# Side-chain replacements in a minibinder against a DUF3168 protein

The target is a bacterial DUF3168 domain-containing protein, or possibly one domain of it. Its binding site is a largely nonpolar patch of strands, bordered by loops and a helix.

Target sequence: MGTKSARQILEAAIASHLSAQTELAGVYIYTGDGADTNVLPKAIVLCDSARAPNDLPQGLGNYSCGTRITVFSSADDNTLAEHRARCAAVAGAMQDLTAIKAVFVTGGDALCYDVTPQSEDEGVNERSWASVFSYDILIVVNPQP

Starting minibinder, 63 residues: SPEERLRRLRAYYKGMMSGLDLVEDPELKRLFAERIGAEVEYFAETARSYGVDVDDFLRWLYA

Backbone model:
């Protein structure tokens, strides 16, 4: 009997998917648990909600998961164009539903069956660029992982 | 509407089956198939609650 939450399963799978992208080589990929590092450039995968999808009751093992991927680049070491190239790589990777499904299958803890972009936002402070990509991700959890 | 809800349940089913089709490990495929089958029972009960013939619904679901 597994003790992983749906949110932990999702974060691990998406982080693994992003870590496999050659366009993101050199970007440190973290889940929400490891977000305390000061290393840049980085991307943080955080699933901040998991709820029953519309029209399904709680307890069937289906989850609609609110997920944010936040990309950080140092403005001292990177141009905005370099930061946005990383952002494009993240957005492109998240459009590849077939590859994402395959990563979940390999992990064995859940099946993913939809990824819907929700928003993209970019902020800047004095010395860093940060961009947030939000998704609604549908998974069904393995009942006996 | 009931029709919209049934279409959404079919979309969930098709999505889950597309993920299941990628599973090569027979034991893992069996476990997820059992999970999906339990959800289909819920979908059928939902259709029945709307007065839809269950056999007709299942044919449509699987089509």
């Amino acid at each position: 009997m597994g003790t992983k939450s749906a949110r932990q399963i999702l974060e691990a799978a998406i982080a693994s998917h992003l870590s496999a992208q050659t366009e993101l080589a050199g970007v440190y990929i973290y889940t929400g648990d490891g977000a305390d590092t000061n290393v840049l450039p980085k991307a943080i995968v955080l699933c901040d909600s998991a709820r029953a999808p519309n029209d399904l009751p709680q307890g069937l093992g289906n989850y609609s998961c609110g997920t944010r991927i936040t990309v950080f680049s140092s403005a001292d070491d990177n141009t905005l164009a370099e930061h946005r190239a990383r952002c494009a790589a993240v957005a492109g990777a998240m459009q590849d539903l077939t590859a994402i499904k395959a990563v979940f299958v390999t992990g064995g803890d859940a099946l993913c069956y939809d990824v819907t972009p929700q928003s993209e936002d970019e902020g800047v402070n004095e010395r860093s660029w940060a961009s947030v990509f939000s998704y609604d991700i549908l998974i069904v959890v393995n009942p006996q992982p | 509407s009931p029709e919209e809800r049934l279409r959404r349940l079919r979309a969930y089913y098709k999505g889950m089956m597309s993920g299941l089709d990628l599973v090569e490990d027979p034991e893992l495929k069996r476990l997820f198939a059992e999970r999906i089958g339990a959800e289909v029972e819920y979908f059928a009960e939902t259709a029945r609650s709307y007065g839809v013939d269950v056999d007709d619904f299942l044919r449509w679901l699987y089509a």

All structures and outcomes here are computed predictions, not experimental measurements.

On the binder's first helix, Arg5 and Arg8 form salt bridges with target Asp55, while Tyr12 lies against target Leu56, Tyr113 and Leu138. On its second helix, Phe32 meets target Ala110 and Leu111, and Arg35, Glu39, Tyr42 and Phe43 line the target stretch from Asp55 to Asn62.

Each candidate is built on and compared with the reference, the best design so far. Replacements are always in the binder, and target residues are labelled as such.

## Leu31 to Arg, Glu39 to Asn

Given these two replacements, predicted binding rises sharply. Asn39 keeps the glutamate's hydrogen bond to target Asn62 and adds one to the backbone of target Leu60, plausibly because an amide can donate as well as accept. Arg31 reaches target Pro145, while Met16 loses target Val140. Either replacement could drive the gain, and both enter the new reference.

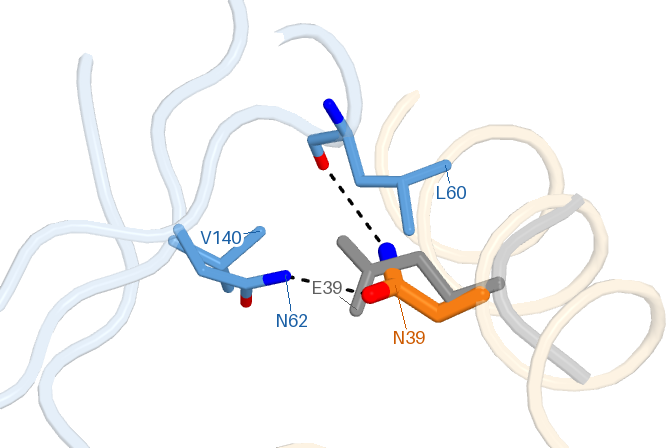
Glu39 to Asn near target Leu60, Asn62 and Val140, with the old side chain gray, the new one orange and target residues blue. Each close-up shows one of several predicted models, with close polar atoms joined by dashes; the text goes by what most predictions agree on, which may be fewer bonds.

## Gly15 to Phe, Tyr42 to Leu

Should the binder carry this pair, its affinity is expected to fall steeply. In the reference, Tyr42 hydrogen-bonds to the backbone of target Asp55 and covers target Leu56, Pro57 and Leu60, while Gly15 sits near target Tyr113. The candidate has no reliable modelled placement, so crowding at 15 and lost coverage at 42 are only possibilities.

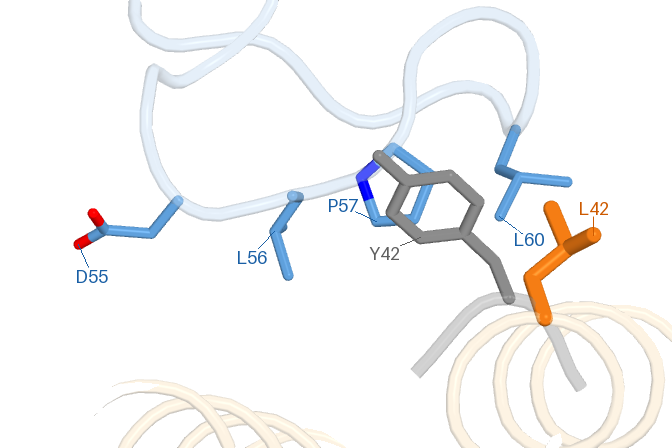
Tyr42 to Leu beside target Asp55, Leu56, Pro57 and Leu60.

## Leu9 to Phe, Tyr12 to Lys, Arg31 to Leu

With these three in place, the binder is predicted to bind worse. Lys12 still meets target Leu56 and Tyr113, but loses target Leu138 and the hydrogen bond to the target's Asn54 backbone. Phe9 rests on target Leu56, and Leu31 on target Pro143. A flexible, charged chain may fill the ring's nonpolar site poorly.

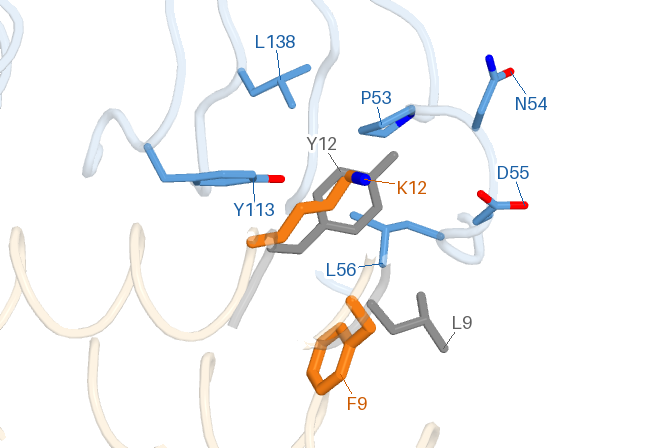
Tyr12 to Lys and Leu9 to Phe, with target Asn54, Leu56, Tyr113 and Leu138.

## Leu9 to Val, Leu28 to Met

This variant probably binds much worse, according to the prediction. Leu9 only grazes target Asp55 and Leu56, and the shorter valine makes no lasting contact. Met28 meets target Gly108 just as leucine does. These small differences do not explain so large a drop.

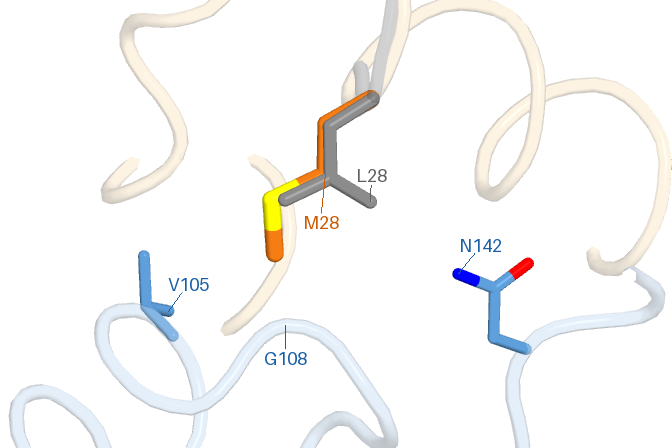
Leu28 to Met near target Val105, Gly108 and Asn142.

## Arg35 to Tyr, Phe43 to Ile

Computed binding, given these replacements, drops steeply. Arg35 normally lies across target Leu60, Gly61, Val140 and Pro143 and hydrogen-bonds to the backbone of target Val141, while Phe43 touches target Leu56. Tyrosine may be unable to copy arginine's flexible reach, but no dependable complex emerges to show this.

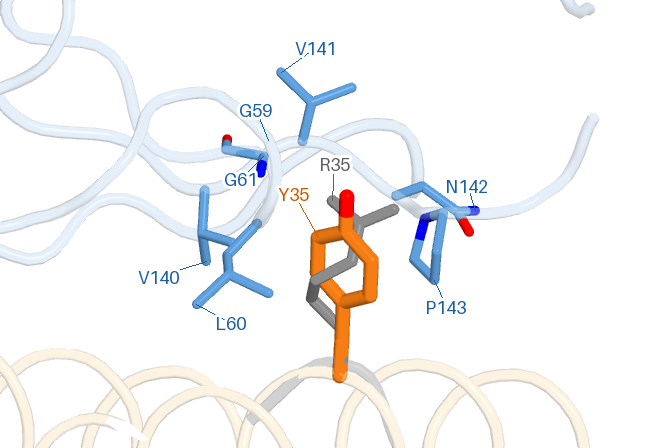
Arg35 to Tyr among target Leu60, Gly61, Val140, Val141 and Pro143.

## Leu9 to Val, Asn39 to Leu

If the binder takes both replacements, its predicted affinity falls. Leu39 touches target Pro57, Leu60 and Asn62, but its hydrocarbon side chain cannot make asparagine's hydrogen bonds. Val9 only brushes target Asp55, whose backbone loses its bond with Arg5, and Tyr42 leaves target Leu60. Lost polar bonding is a plausible cause, though Val9 may contribute.

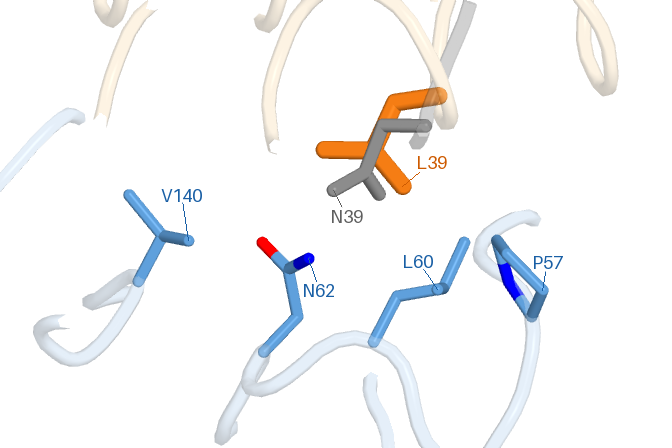
Asn39 to Leu facing target Pro57, Leu60 and Asn62.

## Met16 to Gln, Phe32 to His

With this pair in place, modelled binding is about the same. Gln16 retains target Tyr113, adds target Val140 and hydrogen-bonds to target Asn62. His32 keeps a ring against target Ala110, Leu111 and Asn142, bonding to the last. The new hydrogen bonds may only repay the cost of taking polar groups out of water. The reference stays.

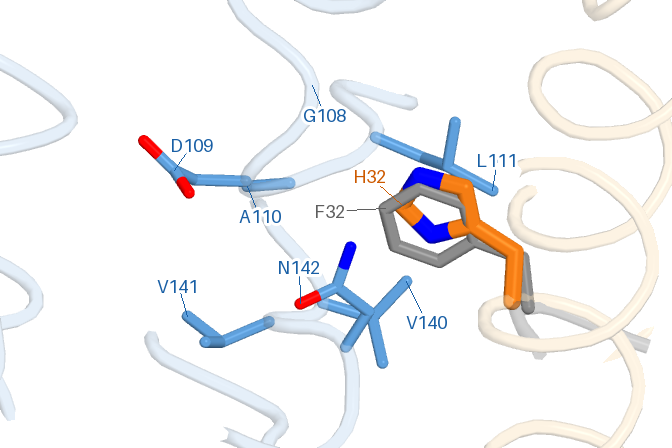
Phe32 to His beside target Ala110, Leu111 and Asn142.

## Leu9 to Asn, Tyr42 to Trp, Phe43 to Arg

This variant is expected to bind worse. Trp42 covers the same target loop as tyrosine, but the backbone of target Asp55 loses its hydrogen bonds to both position 42 and Arg5. Arg43 brings a charge beside nonpolar target Leu56, and Asn9 remains peripheral. The missing bonds or the charge could be responsible.

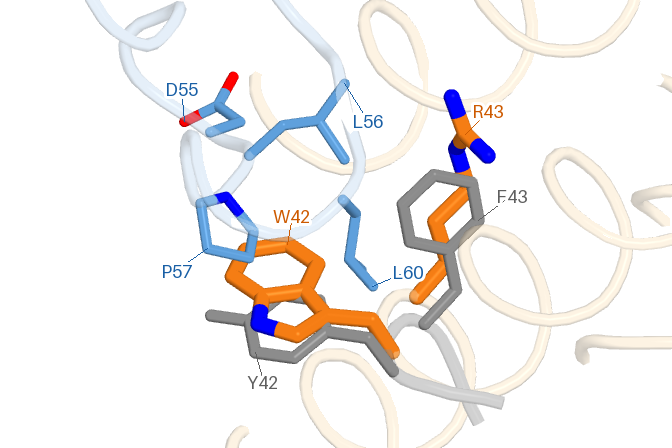
Tyr42 to Trp and Phe43 to Arg along target Asp55, Leu56, Pro57 and Leu60.

## Tyr12 to Ser, Val23 to Met

Given these changes, predicted binding drops. Ser12 keeps target Tyr113 but gives up target Leu56, Leu138 and the backbone bond to target Asn54. Met23, in the binder's loop, retains target Val105 and adds target Leu111, which apparently cannot make up for the missing ring.

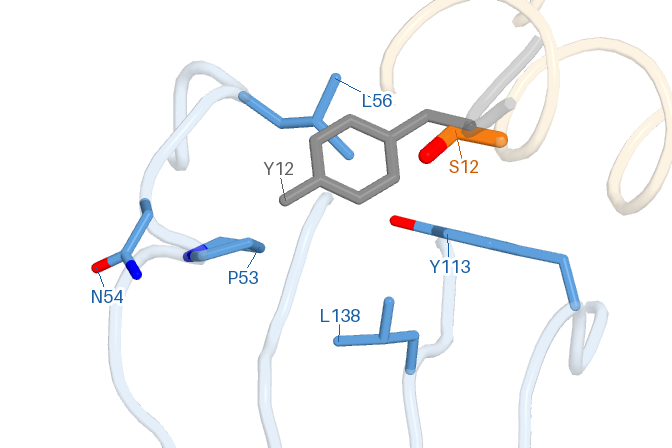
Tyr12 to Ser with target Asn54, Leu56, Tyr113 and Leu138.

## Arg31 to Asn, Arg35 to Asp, Asn39 to Leu

Should the binder carry all three, its computed affinity will fall sharply. Asp35 touches only target Pro143, Leu39 meets target Leu60 without hydrogen bonding, and Asn31 loses target Pro145. The middle of the second helix thus gives up its bonds to the target backbone, a likely source of the loss.

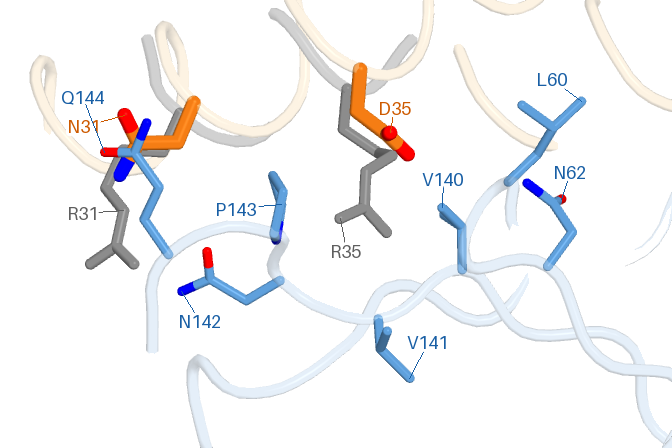
Arg35 to Asp and Arg31 to Asn near target Leu60, Val141, Pro143 and Gln144.

## Gly15 to Trp, Leu20 to Phe, Tyr42 to Ala

With these replacements in place, the prediction is weaker binding. Of the tyrosine's partners, Ala42 keeps only target Pro57. Trp15 gains target Tyr113 and Asp114, but Leu22 leaves target Lys101, and Phe20 merely skims target Leu111. Added bulk on the first helix does not seem to compensate for uncovering the target loop.

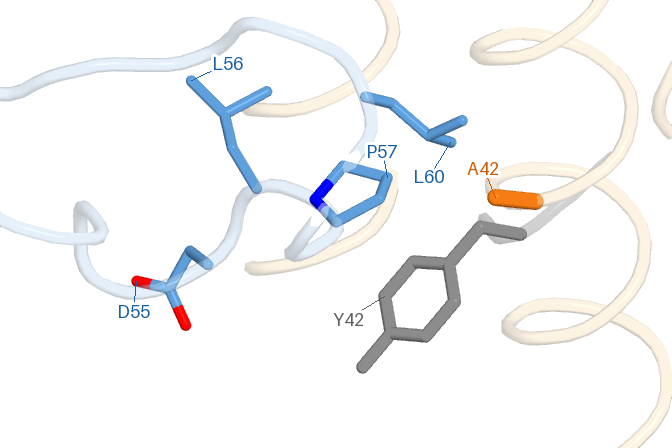
Tyr42 to Ala opposite target Asp55, Leu56, Pro57 and Leu60.

## Gly19 to Ala, Arg31 to Leu, Asn39 to Gln

This variant probably binds better, as modelled. Ala19 settles against target Lys101 and Leu111, and alanine generally favors a helix more than glycine does. Leu31 lies on target Pro143 and Gln144, while Phe32 gains target Val141 and Pro143. Gln39 bonds to target Asn62 but not to the target's Leu60 backbone. Closer packing may outweigh that loss, and all three replacements pass into the reference.

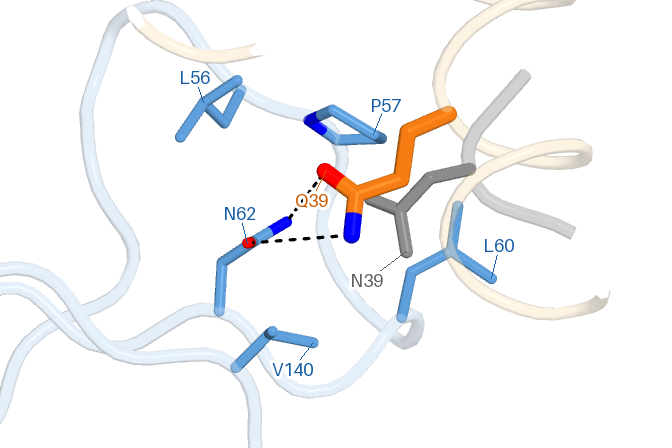
Asn39 to Gln near target Pro57, Leu60 and Asn62.

## Arg5 to Met, Arg35 to Met

Predicted binding, given the two methionines, drops a long way. Met5 touches target Asp55 but cannot form the salt bridge. Met35 retains target Val140 and Pro143, yet loses the backbone hydrogen bonds to target Leu60 and Val141. A long nonpolar chain therefore seems insufficient at one or both positions.

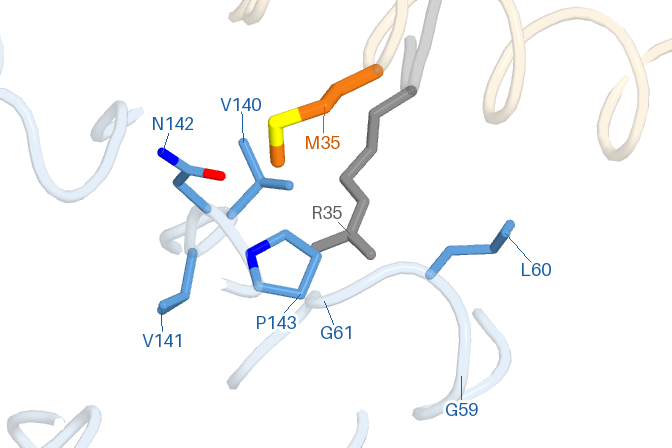
Arg35 to Met among target Leu60, Val140, Val141 and Pro143.

## Gln39 to Asn, Phe43 to Met

Should the binder carry this pair, its affinity is expected to rise. Asn39 restores the backbone bond to target Leu60 while keeping target Asn62. Met43 rests on target Leu56 as phenylalanine does, perhaps more adaptably. Arg5 and Tyr12 also gain hydrogen bonds to target Asp55. The two replacements' contributions cannot be separated, and this candidate becomes the reference.

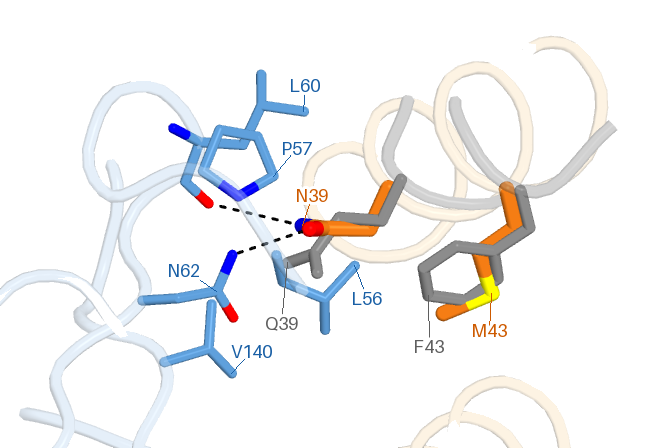
Gln39 to Asn and Phe43 to Met with target Leu56, Leu60 and Asn62.

## Leu22 to Gly, Leu31 to Met

With both leucines replaced, the binder is predicted to bind worse. Leu22 covers Lys101, Ala102 and Val105 on the target's helix, whereas glycine hardly reaches the last of these. Met31 keeps target Pro143 but loses target Gln144, and the bonds just gained to target Asp55 disappear. Reduced nonpolar coverage is a reasonable explanation.

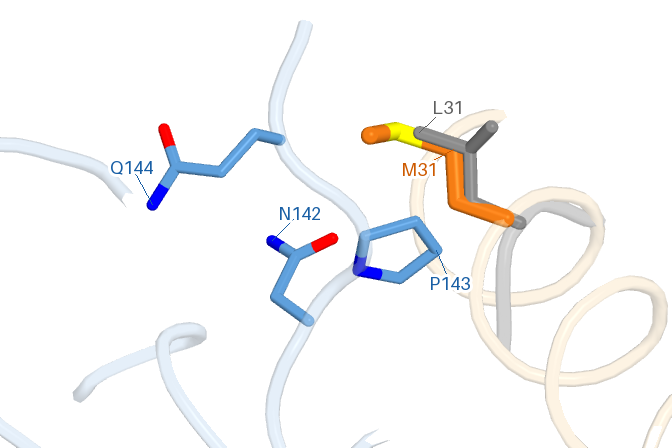
Leu31 to Met beside target Asn142, Pro143 and Gln144.

## Arg35 to Phe, Ala38 to Trp, Met43 to Leu

This variant is computed to bind far worse. Phenylalanine cannot supply arginine's backbone bonds to target Leu60 and Val141. Tryptophan may crowd target Leu60, which Ala38 just brushes, and Leu43 changes the side chain facing target Leu56. Without a trustworthy bound structure, any explanation remains tentative.

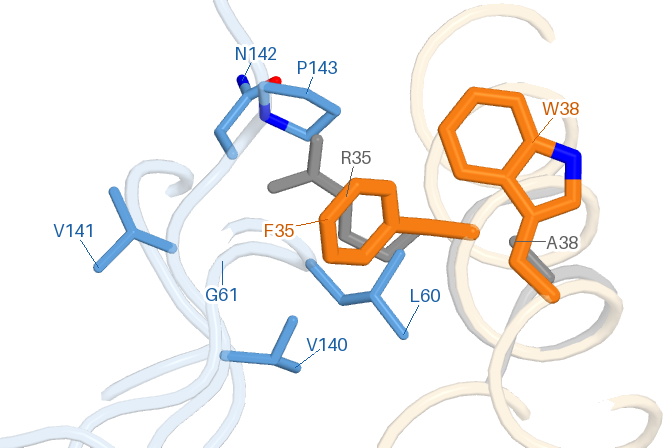
Arg35 to Phe and Ala38 to Trp near target Leu60, Val141 and Pro143.

## Leu22 to Gln, Phe32 to Gly, Asn39 to Gln

Given these three, modelled binding drops heavily. Gly32 abandons the ring's packing against target Ala110, Leu111 and Val141 through Pro143. Gln22 keeps only target Lys101, and Gln39 again lacks the backbone bond to target Leu60. Since Gln39 appears in an earlier improvement, the lost nonpolar surface is the likelier main cause.

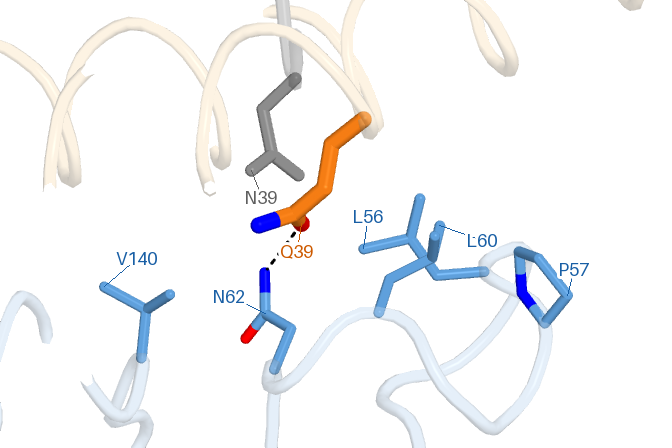
Asn39 to Gln facing target Leu60, Asn62 and Val140.

## Leu28 to Ser, Phe32 to Tyr

If the binder carries both, its predicted affinity falls greatly. Tyr32 hydrogen-bonds to the backbone of target Leu60 and no longer meets target Ala110 or Leu111. Ser28 loses leucine's faint contacts, and distant Arg5 and Tyr12 lose hydrogen bonds to target Asp55. This suggests that the whole binder shifts, though either replacement could be the trigger.

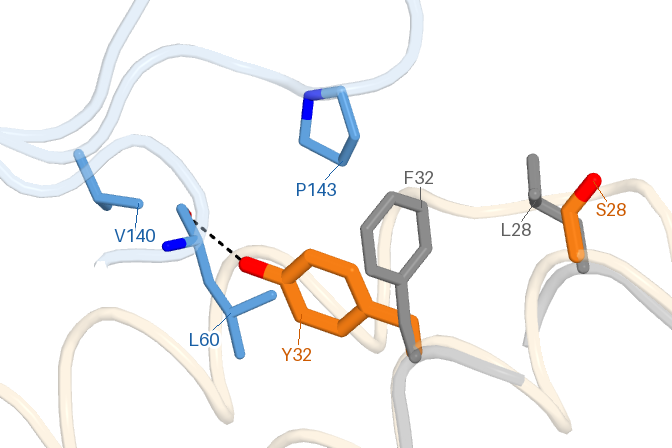
Phe32 to Tyr and Leu28 to Ser near target Leu60, Val140 and Pro143, with the old binder laid onto the new pose.

## The final design

The best design overall is the candidate that introduces Gln39 to Asn and Phe43 to Met.

Final sequence: SPEERLRRLRAYYKGMMSALDLVEDPELKRLFAERIGANVEYMAETARSYGVDVDDFLRWLYA

Relative to the start, it carries Gly19 to Ala, Glu39 to Asn and Phe43 to Met, with position 31 back at leucine. It is predicted to bind far better, and its interface is modelled with confidence.

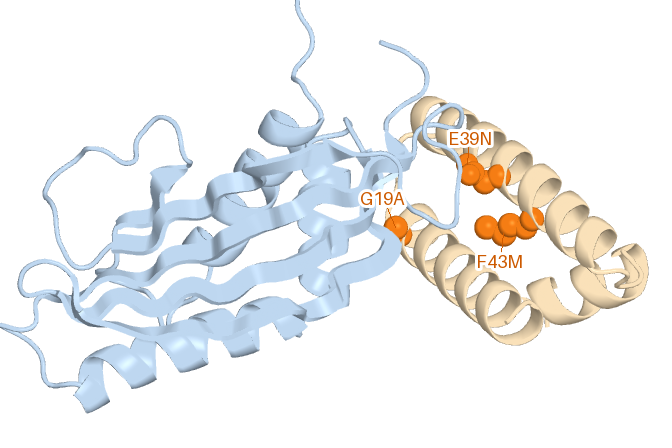
The whole final complex, with the target pale blue, the binder pale orange and side chains that differ from the start as orange spheres.

## What this target wants from a binder

Because every candidate combines replacements, preferences at single positions are inferences. On the second helix, the predictions favor hydrogen-bond donors that reach the target backbone: Arg35 for target Leu60 and Val141, and the short amide of Asn39 for target Leu60, with a further bond to target Asn62.

They also favor rings at Tyr12, Tyr42 and Phe32, although histidine at 32 is tolerated alongside Gln16. Arg5 and Arg8 complement target Asp55. Nonpolar side chains complete the fit: small Ala19 against target Leu111, Leu22 on the target helix, Leu31 by target Pro143 and Met43 on target Leu56.

The predictions argue most consistently against replacing Arg35, as every candidate that does so fares far worse. They also discourage exchanging either interface tyrosine, stripping side chains from 22 or 32, and placing leucine at 39. Even lightly engaged Leu9, Gly15 and Leu28 deserve caution, since all candidates that alter them lose ground.